Mutating an antibody against a bacterial S4 domain protein

The target is an RNA-binding S4 domain-containing protein from bacteria.

Target sequence: MMDIPIRDEVIRLGQFLKLANLIDSGSEAKAVIADGSVQVNGEVETRRGRQLRVDDVVTVGGQSARVIAE

The site is mostly loops and strands, including the target's Gln39 to Val44 and Gly61 to Arg66 stretches and its first two residues. The binder is an antibody Fv, with heavy-chain residues marked HC and light-chain residues LC. Numbering is sequential along each chain, and residues without a chain label belong to the target.

Starting design: VH: QVQLVESGGGVVRPGRSLRLSCAASGFTLSKYDMNWVRQAPGKGLEWVAYIFTSPSVVYYRDSVKGRFTISRDDSKNTLYLQMNSLRTEDTAVYYCARGLQLYYKGKPLNSGMDVWGLGTTVTVSS VL: DIVMTQSPLSLSVTPGEPASISCRSSQSLLALNGFNFLDWYLQKPGHSPQLLIYLASNRASGVPDRFSGSGSGTEYTLKISRVEAEDVGVYYCMQSYSVKRTFGQGTKLEIK

Here is the predicted structure of the unmutated complex.
Amino acid sequence: MMDIPIRDEVIRLGQFLKLANLIDSGSEAKAVIADGSVQVNGEVETRRGRQLRVDDVVTVGGQSARVIAE
Amino acid sequence: QVQLVESGGGVVRPGRSLRLSCAASGFTLSKYDMNWVRQAPGKGLEWVAYIFTSPSVVYYRDSVKGRFTISRDDSKNTLYLQMNSLRTEDTAVYYCARGLQLYYKGKPLNSGMDVWGLGTTVTVSS
Amino acid sequence: DIVMTQSPLSLSVTPGEPASISCRSSQSLLALNGFNFLDWYLQKPGHSPQLLIYLASNRASGVPDRFSGSGSGTEYTLKISRVEAEDVGVYYCMQSYSVKRTFGQGTKLEIK
């Protein structure tokens, strides 16, 4: 599992997917999230604006990334 | 020789606690994601809990969340399942299982379970 | 949770003949990276489960080539080209698409 540092207290799910490289360059975060391909803390999340904090875990395609502090 | 050996099973009354241990040999346990899987008598397999190589990240099946705690001790190369508030429906053989290590584009890819322990039996009855 | 449904739940096979087991998932297990997160396990009588197939079609180490997996999305199949006596046991599919893994109910394979 990958640990991905963020500068602020929170990051939006769509921004985090790009930051963590959890989506391929041709994919749109909005579409991937809306179709149920993304999990946050083991649960499907369909809102691109879902706020993530330290220790939240995002999973796409069987690959997981955890939010950590800078 | 890679091996997993569970222990700590037994017969207990509902509401009591047990701690299961899973001793790993032939590999470094902290380098692998680990699972607990259970099997009630005459029933199929049921996933229970998952721990990442980063031990602060754990997942549970909903029916055990809040009652069970998966953990590990790297100095003892041992995985644990603390089971509190046991119920009759928790009666099962409990297996620990090692996550298969796969990679895609240099990043870990979660998958199934390539090494399974021998199992330890937990019976919860009044 | 992702529901995994196996069929048949039991089959009886003459040695040397083929066997086929199907597994259907309540949602697609095909990820954006092209992998299908579906495994097959065999539990022989009195033994722990063992991995047969991972990512739908890859044989685990030491698994004979008479075992093959196929499928994508919501439909998956395990085939045994020629059943042997040692293949007796219960076969399970499992999805690892979610971190909350779920198994099928099992398929008991017997020799007749």

All structures and outcomes here are computed by a model, not measured in an experiment. Each step is compared with the parent, meaning the best design so far.

Step 1. Claim: LC Phe37 to Lys, in CDR-L1, improves predicted binding. Agree or disagree?

Result: Disagree; it is predicted to bind worse, so the parent stays. The phenylalanine rests against Gly61 and Gly62, whereas the lysine variant cannot be placed reliably. Glycines leave the backbone exposed, which probably suits a flat ring better than a flexible, charged chain.

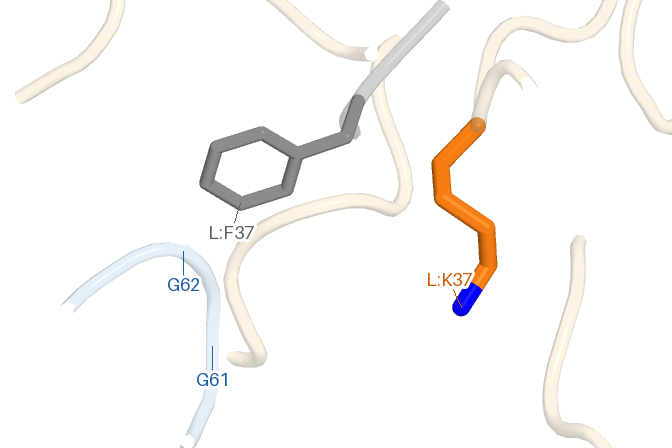
LC Phe37 to Lys, with the old side chain gray, the new one orange, and target Gly61 and Gly62 blue. Only one of the repeated predictions is pictured each time, with dashes for its possible hydrogen bonds; the discussion ignores those that don't recur across predictions.

Step 2. Could HC Phe52 to Arg, in CDR-H2, weaken the interaction?

Result: Yes, it is predicted to, and the mutation is dropped. The ring lies against Met1 and Ser64, and with arginine the model finds no dependable binding arrangement. A charge may be a poor substitute for nonpolar contact with methionine.

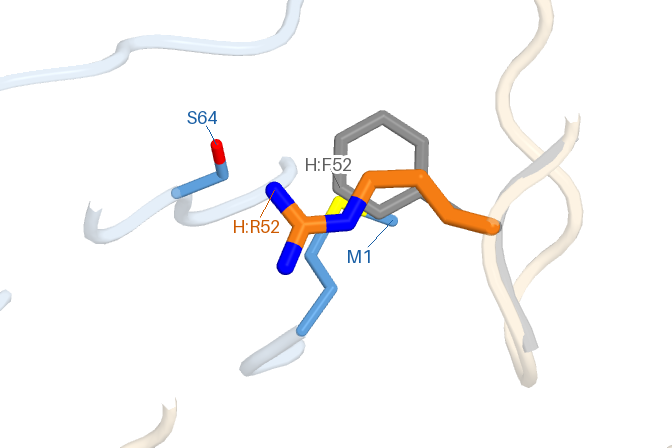
HC Phe52 to Arg, overlaid on the parent's pose, near target Met1 and Ser64.

Step 3. A quick check on HC Val57 to Trp, in CDR-H2: gain, loss, or wash?

Result: A predicted wash, so valine stays. Tryptophan keeps the contacts with Met1 and the target's own Val57 and also reaches Asp55 and Arg66. There appears to be room for bulk, but no reward for it.

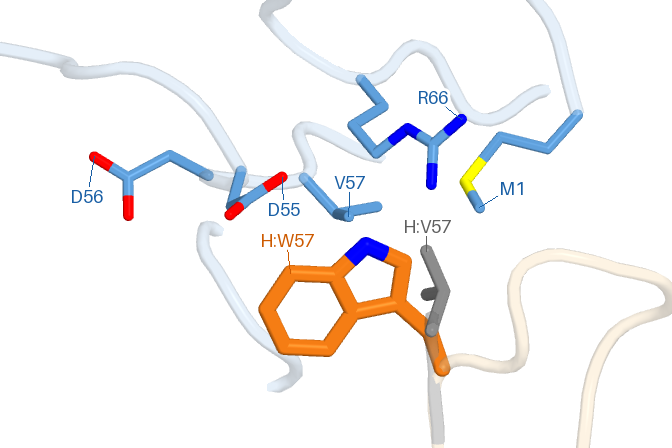
HC Val57 to Trp among target Met1, Asp55, Val57 and Arg66.

Step 4. Does LC Tyr97 to Lys, in CDR-L3, weaken the interaction?

Result: No, the modelled interaction tightens, and this variant becomes the parent. The backbone hydrogen bond to Gln39 passes from LC position 97 to LC Val99, leaving the lysine only grazing Gln39, while LC Ala31 loses contact with Gly61. These shifts do not clearly explain the gain.

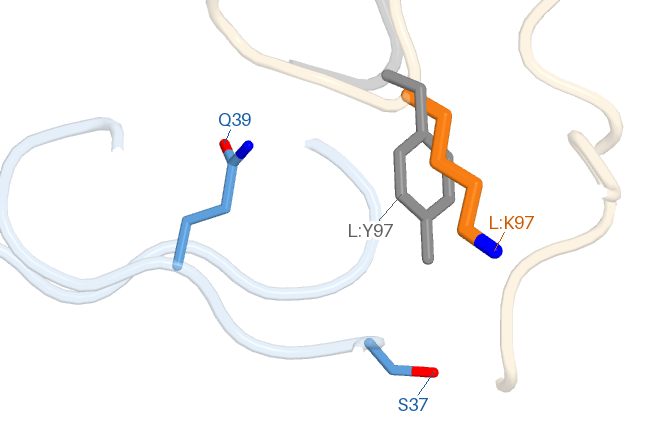
LC Tyr97 to Lys beside target Ser37 and Gln39.

Step 5. Is the variant with HC Lys107 to Ile, in CDR-H3, predicted to bind more strongly?

Result: No, it is expected to bind more weakly, so lysine stays. Isoleucine keeps the Met2 contact and the backbone hydrogen bond to Gln63, and adds packing against Gln63. However, HC Pro108 loses its bond to Gln63 and HC Leu109 leaves Gly62, although HC Asn110 and LC Ala31 gain contact with the glycine pair. The branched side chain may unsettle the loop.

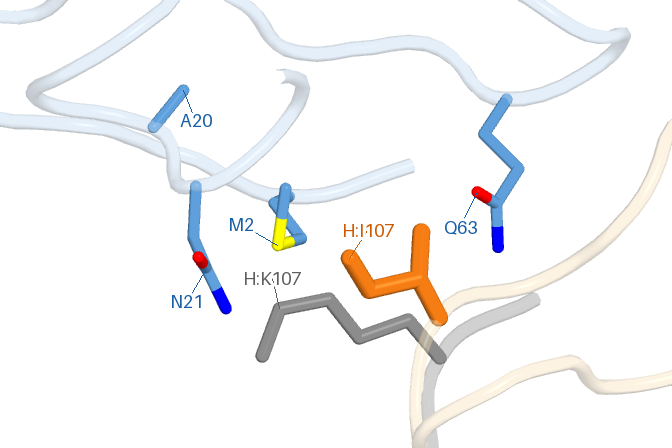
HC Lys107 to Ile near target Met2, Ala20, Asn21 and Gln63.

Step 6. Claim: LC Ser98 to Leu, in CDR-L3, gives a better predicted binder than the parent. Agree or disagree?

Result: Agree; predicted binding improves, and leucine is carried forward. It trades serine's hydrogen bond to Gln39 for packing against that residue, and LC Lys97 gains a backbone bond to it. Nonpolar cover may suit this glutamine when the binder's backbone supplies polar partners.

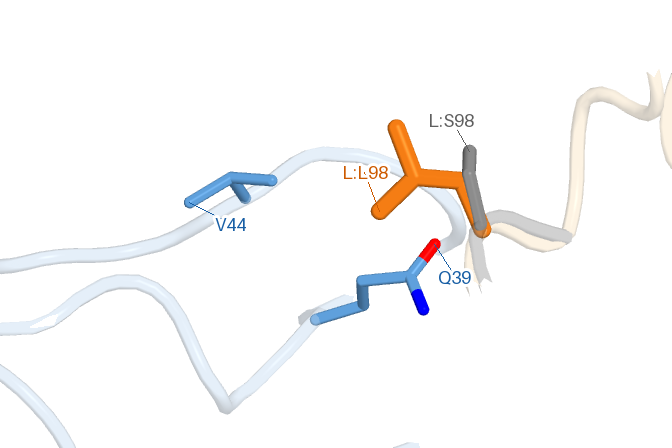
LC Ser98 to Leu beside target Gln39 and Val44.

Step 7. Could HC Tyr104 to Arg, in CDR-H3, weaken the interaction?

Result: Yes, the model predicts weaker binding, and tyrosine stays. The backbone hydrogen bond to Gln63 survives, but the packing against it disappears. The ring probably offers the glutamine a broad surface that arginine does not replace.

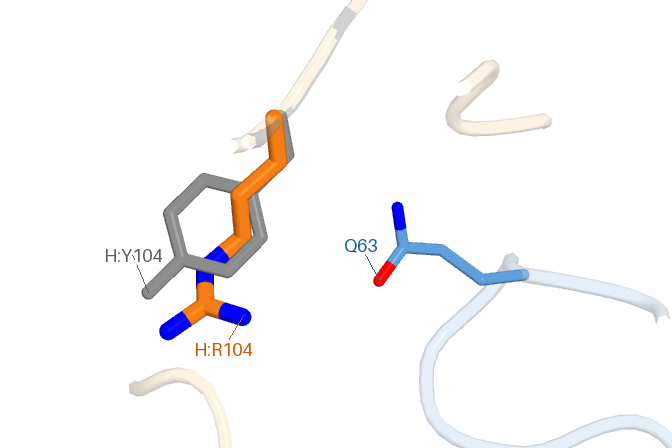
HC Tyr104 to Arg next to target Gln63.

Step 8. LC Asn33 to Ser, in CDR-L1: gain, loss, or wash?

Result: A large predicted loss, so the parent stands. Asparagine hydrogen-bonds to the backbone of Gly61, which serine hardly reaches, and LC Val99 also loses contact with Gly42. Serine is polar too, but seems too short to make this bond.

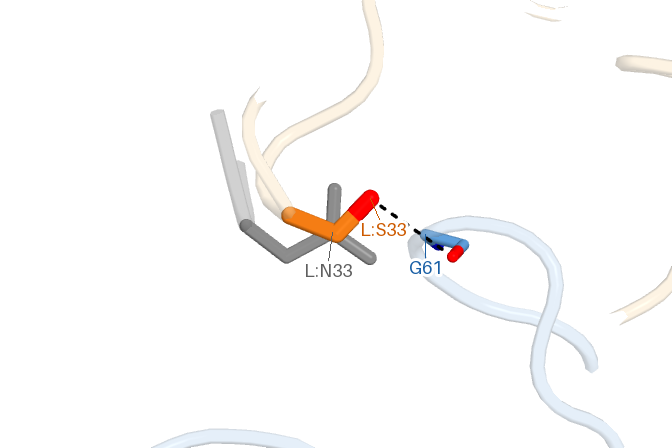
LC Asn33 to Ser next to target Gly61.

Step 9. Does HC Tyr59 to Lys, in CDR-H2, weaken the interaction?

Result: No, it is predicted to tighten, and lysine joins the parent. Tyrosine lies against Asn41 and Gly42, while lysine lies along Gly42 and Glu43 and forms a salt bridge with the latter. The charge pairing may help, but neighbouring contacts also rearrange: HC Phe52 swaps Ser64 for target Val57, and HC Ser56 loses its hydrogen bond to Arg66.

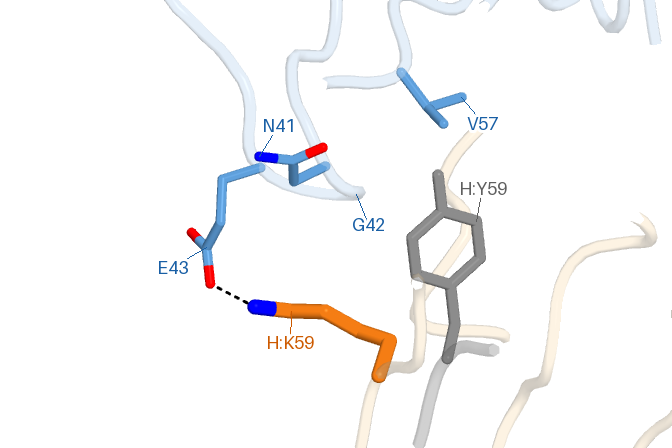
HC Tyr59 to Lys near target Asn41, Gly42 and Glu43.

Step 10. Is HC Ser56 to Phe, in CDR-H2, predicted to strengthen binding?

Result: No, computed binding is comparable, and serine stays. Both residues only brush Asp55, so the ring apparently finds little to rest on.

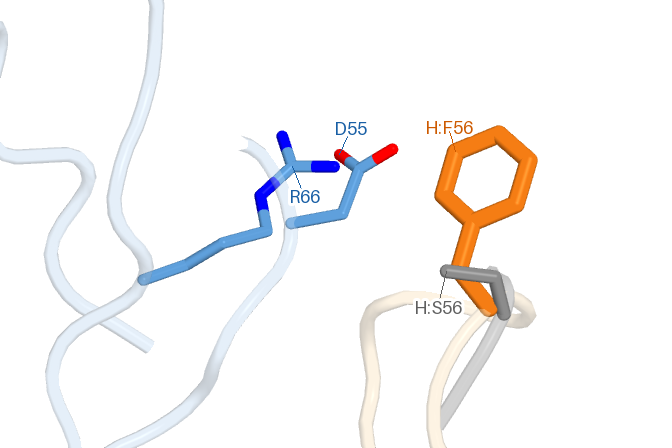
HC Ser56 to Phe near target Asp55 and Arg66.

Step 11. Claim: HC Asn110 to Lys, in CDR-H3, improves on the parent. Agree or disagree?

Result: Disagree; it is predicted to bind far worse and is dropped. The backbone-to-backbone hydrogen bond with Gly62 persists. Elsewhere, HC Tyr104 loses its packing against Gln63, HC Lys105 its salt bridge with Asp24, and LC Leu32 its contact with Ser37. The longer, charged side chain may disturb how the surrounding loops sit.

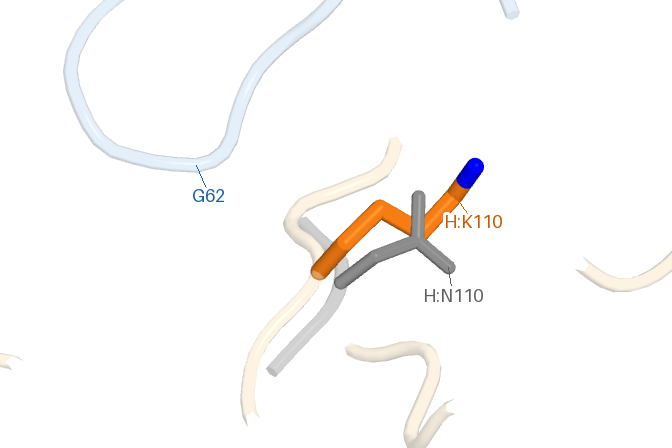
HC Asn110 to Lys beside target Gly62.

Step 12. Could HC Thr53 to Ser in CDR-H2, together with HC Asn110 to Ser and LC Leu98 to Tyr, weaken the interaction?

Result: Yes, predicted binding is far weaker, and none is kept. HC position 53 still only skims Met1, and HC position 110 keeps its backbone bond with Gly62. The tyrosine touches Val44 as well as Gln39, and HC Lys107 gains a bond to the Ala20 backbone. These contacts do not explain the loss. Step 11 makes replacing HC Asn110 a suspect, but no mutation is isolated here.

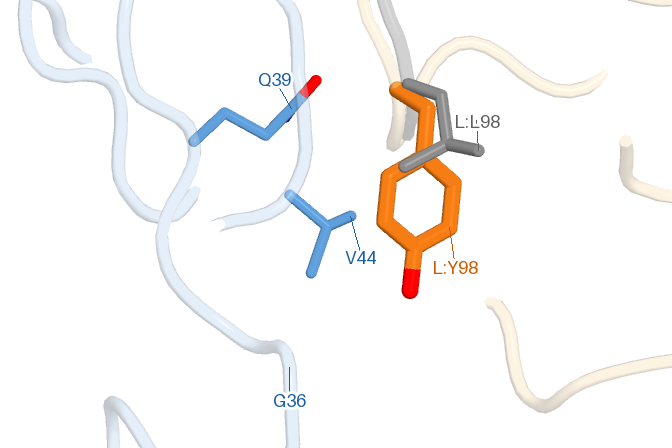
LC Leu98 to Tyr near target Gly36, Gln39 and Val44.

Step 13. HC Lys59 to Val, HC Lys107 to Arg and, in CDR-L1, LC Leu32 to Tyr: gain, loss, or wash?

Result: A predicted gain, and all three are carried forward. Where leucine touches Val32 and Ser37, tyrosine nestles among Ile23, Asp24, Ser27, Val32 and Val60, hydrogen-bonding to Ser27 and the Asp24 backbone. Arginine keeps the Met2 and Gln63 contacts and adds a bond to the Ala20 backbone. Valine gives up the Glu43 salt bridge and scarcely meets the target, while HC Ser56 settles against Asp55. The gain belongs to the combination.

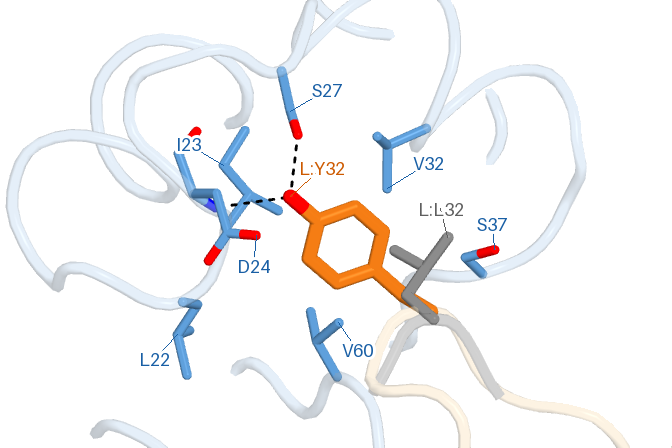
LC Leu32 to Tyr among target Ile23, Asp24, Ser27, Val32, Ser37 and Val60.

Step 14. Does returning HC Arg107 to Lys weaken the interaction?

Result: No, predicted binding is essentially unaffected, and arginine stays. Lysine makes the same contacts with Met2, Ala20 and Gln63, plus a bond to the Asn21 backbone. Taken with step 5, this suggests that either long, positive side chain suits the position.

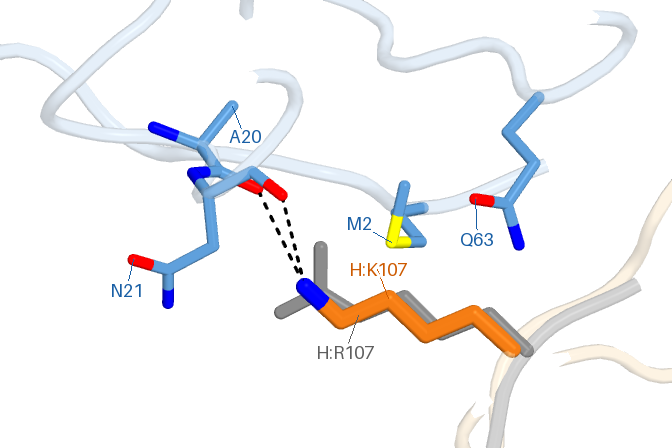
HC Arg107 to Lys near target Met2, Ala20, Asn21 and Gln63.

Step 15. Is the LC Tyr32 to Lys variant predicted to bind more strongly?

Result: No, it appears comparable in the model, so tyrosine stays. Lysine loses the ring's packing and hydrogen bonds and only grazes Val32, Asp35 and Ser37. The contacts do not explain the tie, which cautions against crediting step 13 to tyrosine alone.

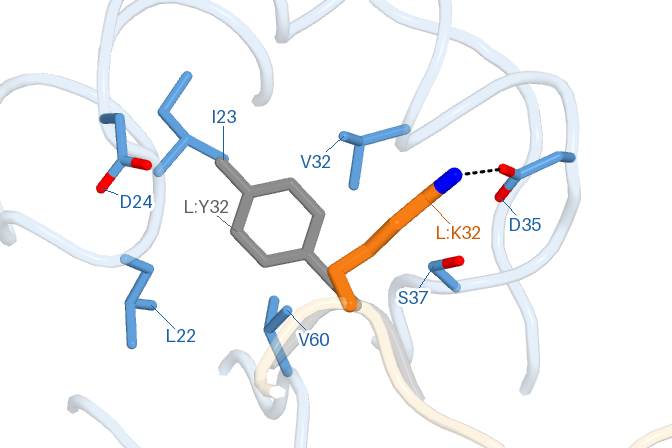
LC Tyr32 to Lys near target Ile23, Asp24, Val32, Asp35 and Ser37.

Step 16. Claim: HC Ser54 to Glu, in CDR-H2, makes a better predicted binder. Agree or disagree?

Result: Disagree; the prediction is about equal, and serine stays. Glutamate replaces the hydrogen bond to Arg66 with a salt bridge and adds contact with Met1. The cost of pulling water from the charges may offset their attraction.

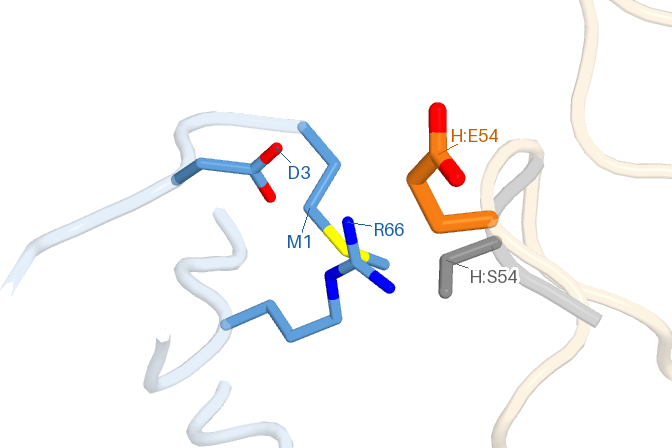
HC Ser54 to Glu near target Met1, Asp3 and Arg66.

The best design overall comes from step 13 and is predicted to bind far better than the start, with a confidently modelled interface. It differs from the start by carrying HC Val59, HC Arg107, LC Tyr32, LC Lys97 and LC Leu98.

Final design: VH: QVQLVESGGGVVRPGRSLRLSCAASGFTLSKYDMNWVRQAPGKGLEWVAYIFTSPSVVVYRDSVKGRFTISRDDSKNTLYLQMNSLRTEDTAVYYCARGLQLYYKGRPLNSGMDVWGLGTTVTVSS VL: DIVMTQSPLSLSVTPGEPASISCRSSQSLLAYNGFNFLDWYLQKPGHSPQLLIYLASNRASGVPDRFSGSGSGTEYTLKISRVEAEDVGVYYCMQSKLVKRTFGQGTKLEIK

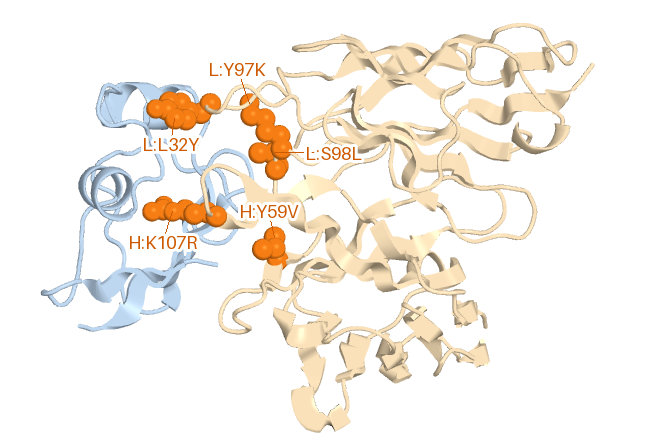
The final complex, with the target pale blue, the binder pale orange, and side chains that differ from the start as orange spheres.

The predictions favor a close fit around the target's Gly61, Gly62 and Gln63, using aromatic rings at LC 37 and HC 104 and asparagines at LC 33 and HC 110. Near Met1 and Met2, they favor phenylalanine at HC 52 and lysine or arginine at HC 107. Beside Gln39, they prefer lysine at LC 97 and leucine at LC 98. At HC 59, lysine improves on tyrosine, while valine is supported only in combination.

The changes to avoid, by these predictions, are replacing those three rings with positive side chains, shortening LC Asn33, putting lysine (and possibly serine) at HC 110, and putting isoleucine at HC 107. HC 54, HC 56, HC 57 and LC 32 tolerate quite different side chains, and extra contacts there need not improve predicted binding.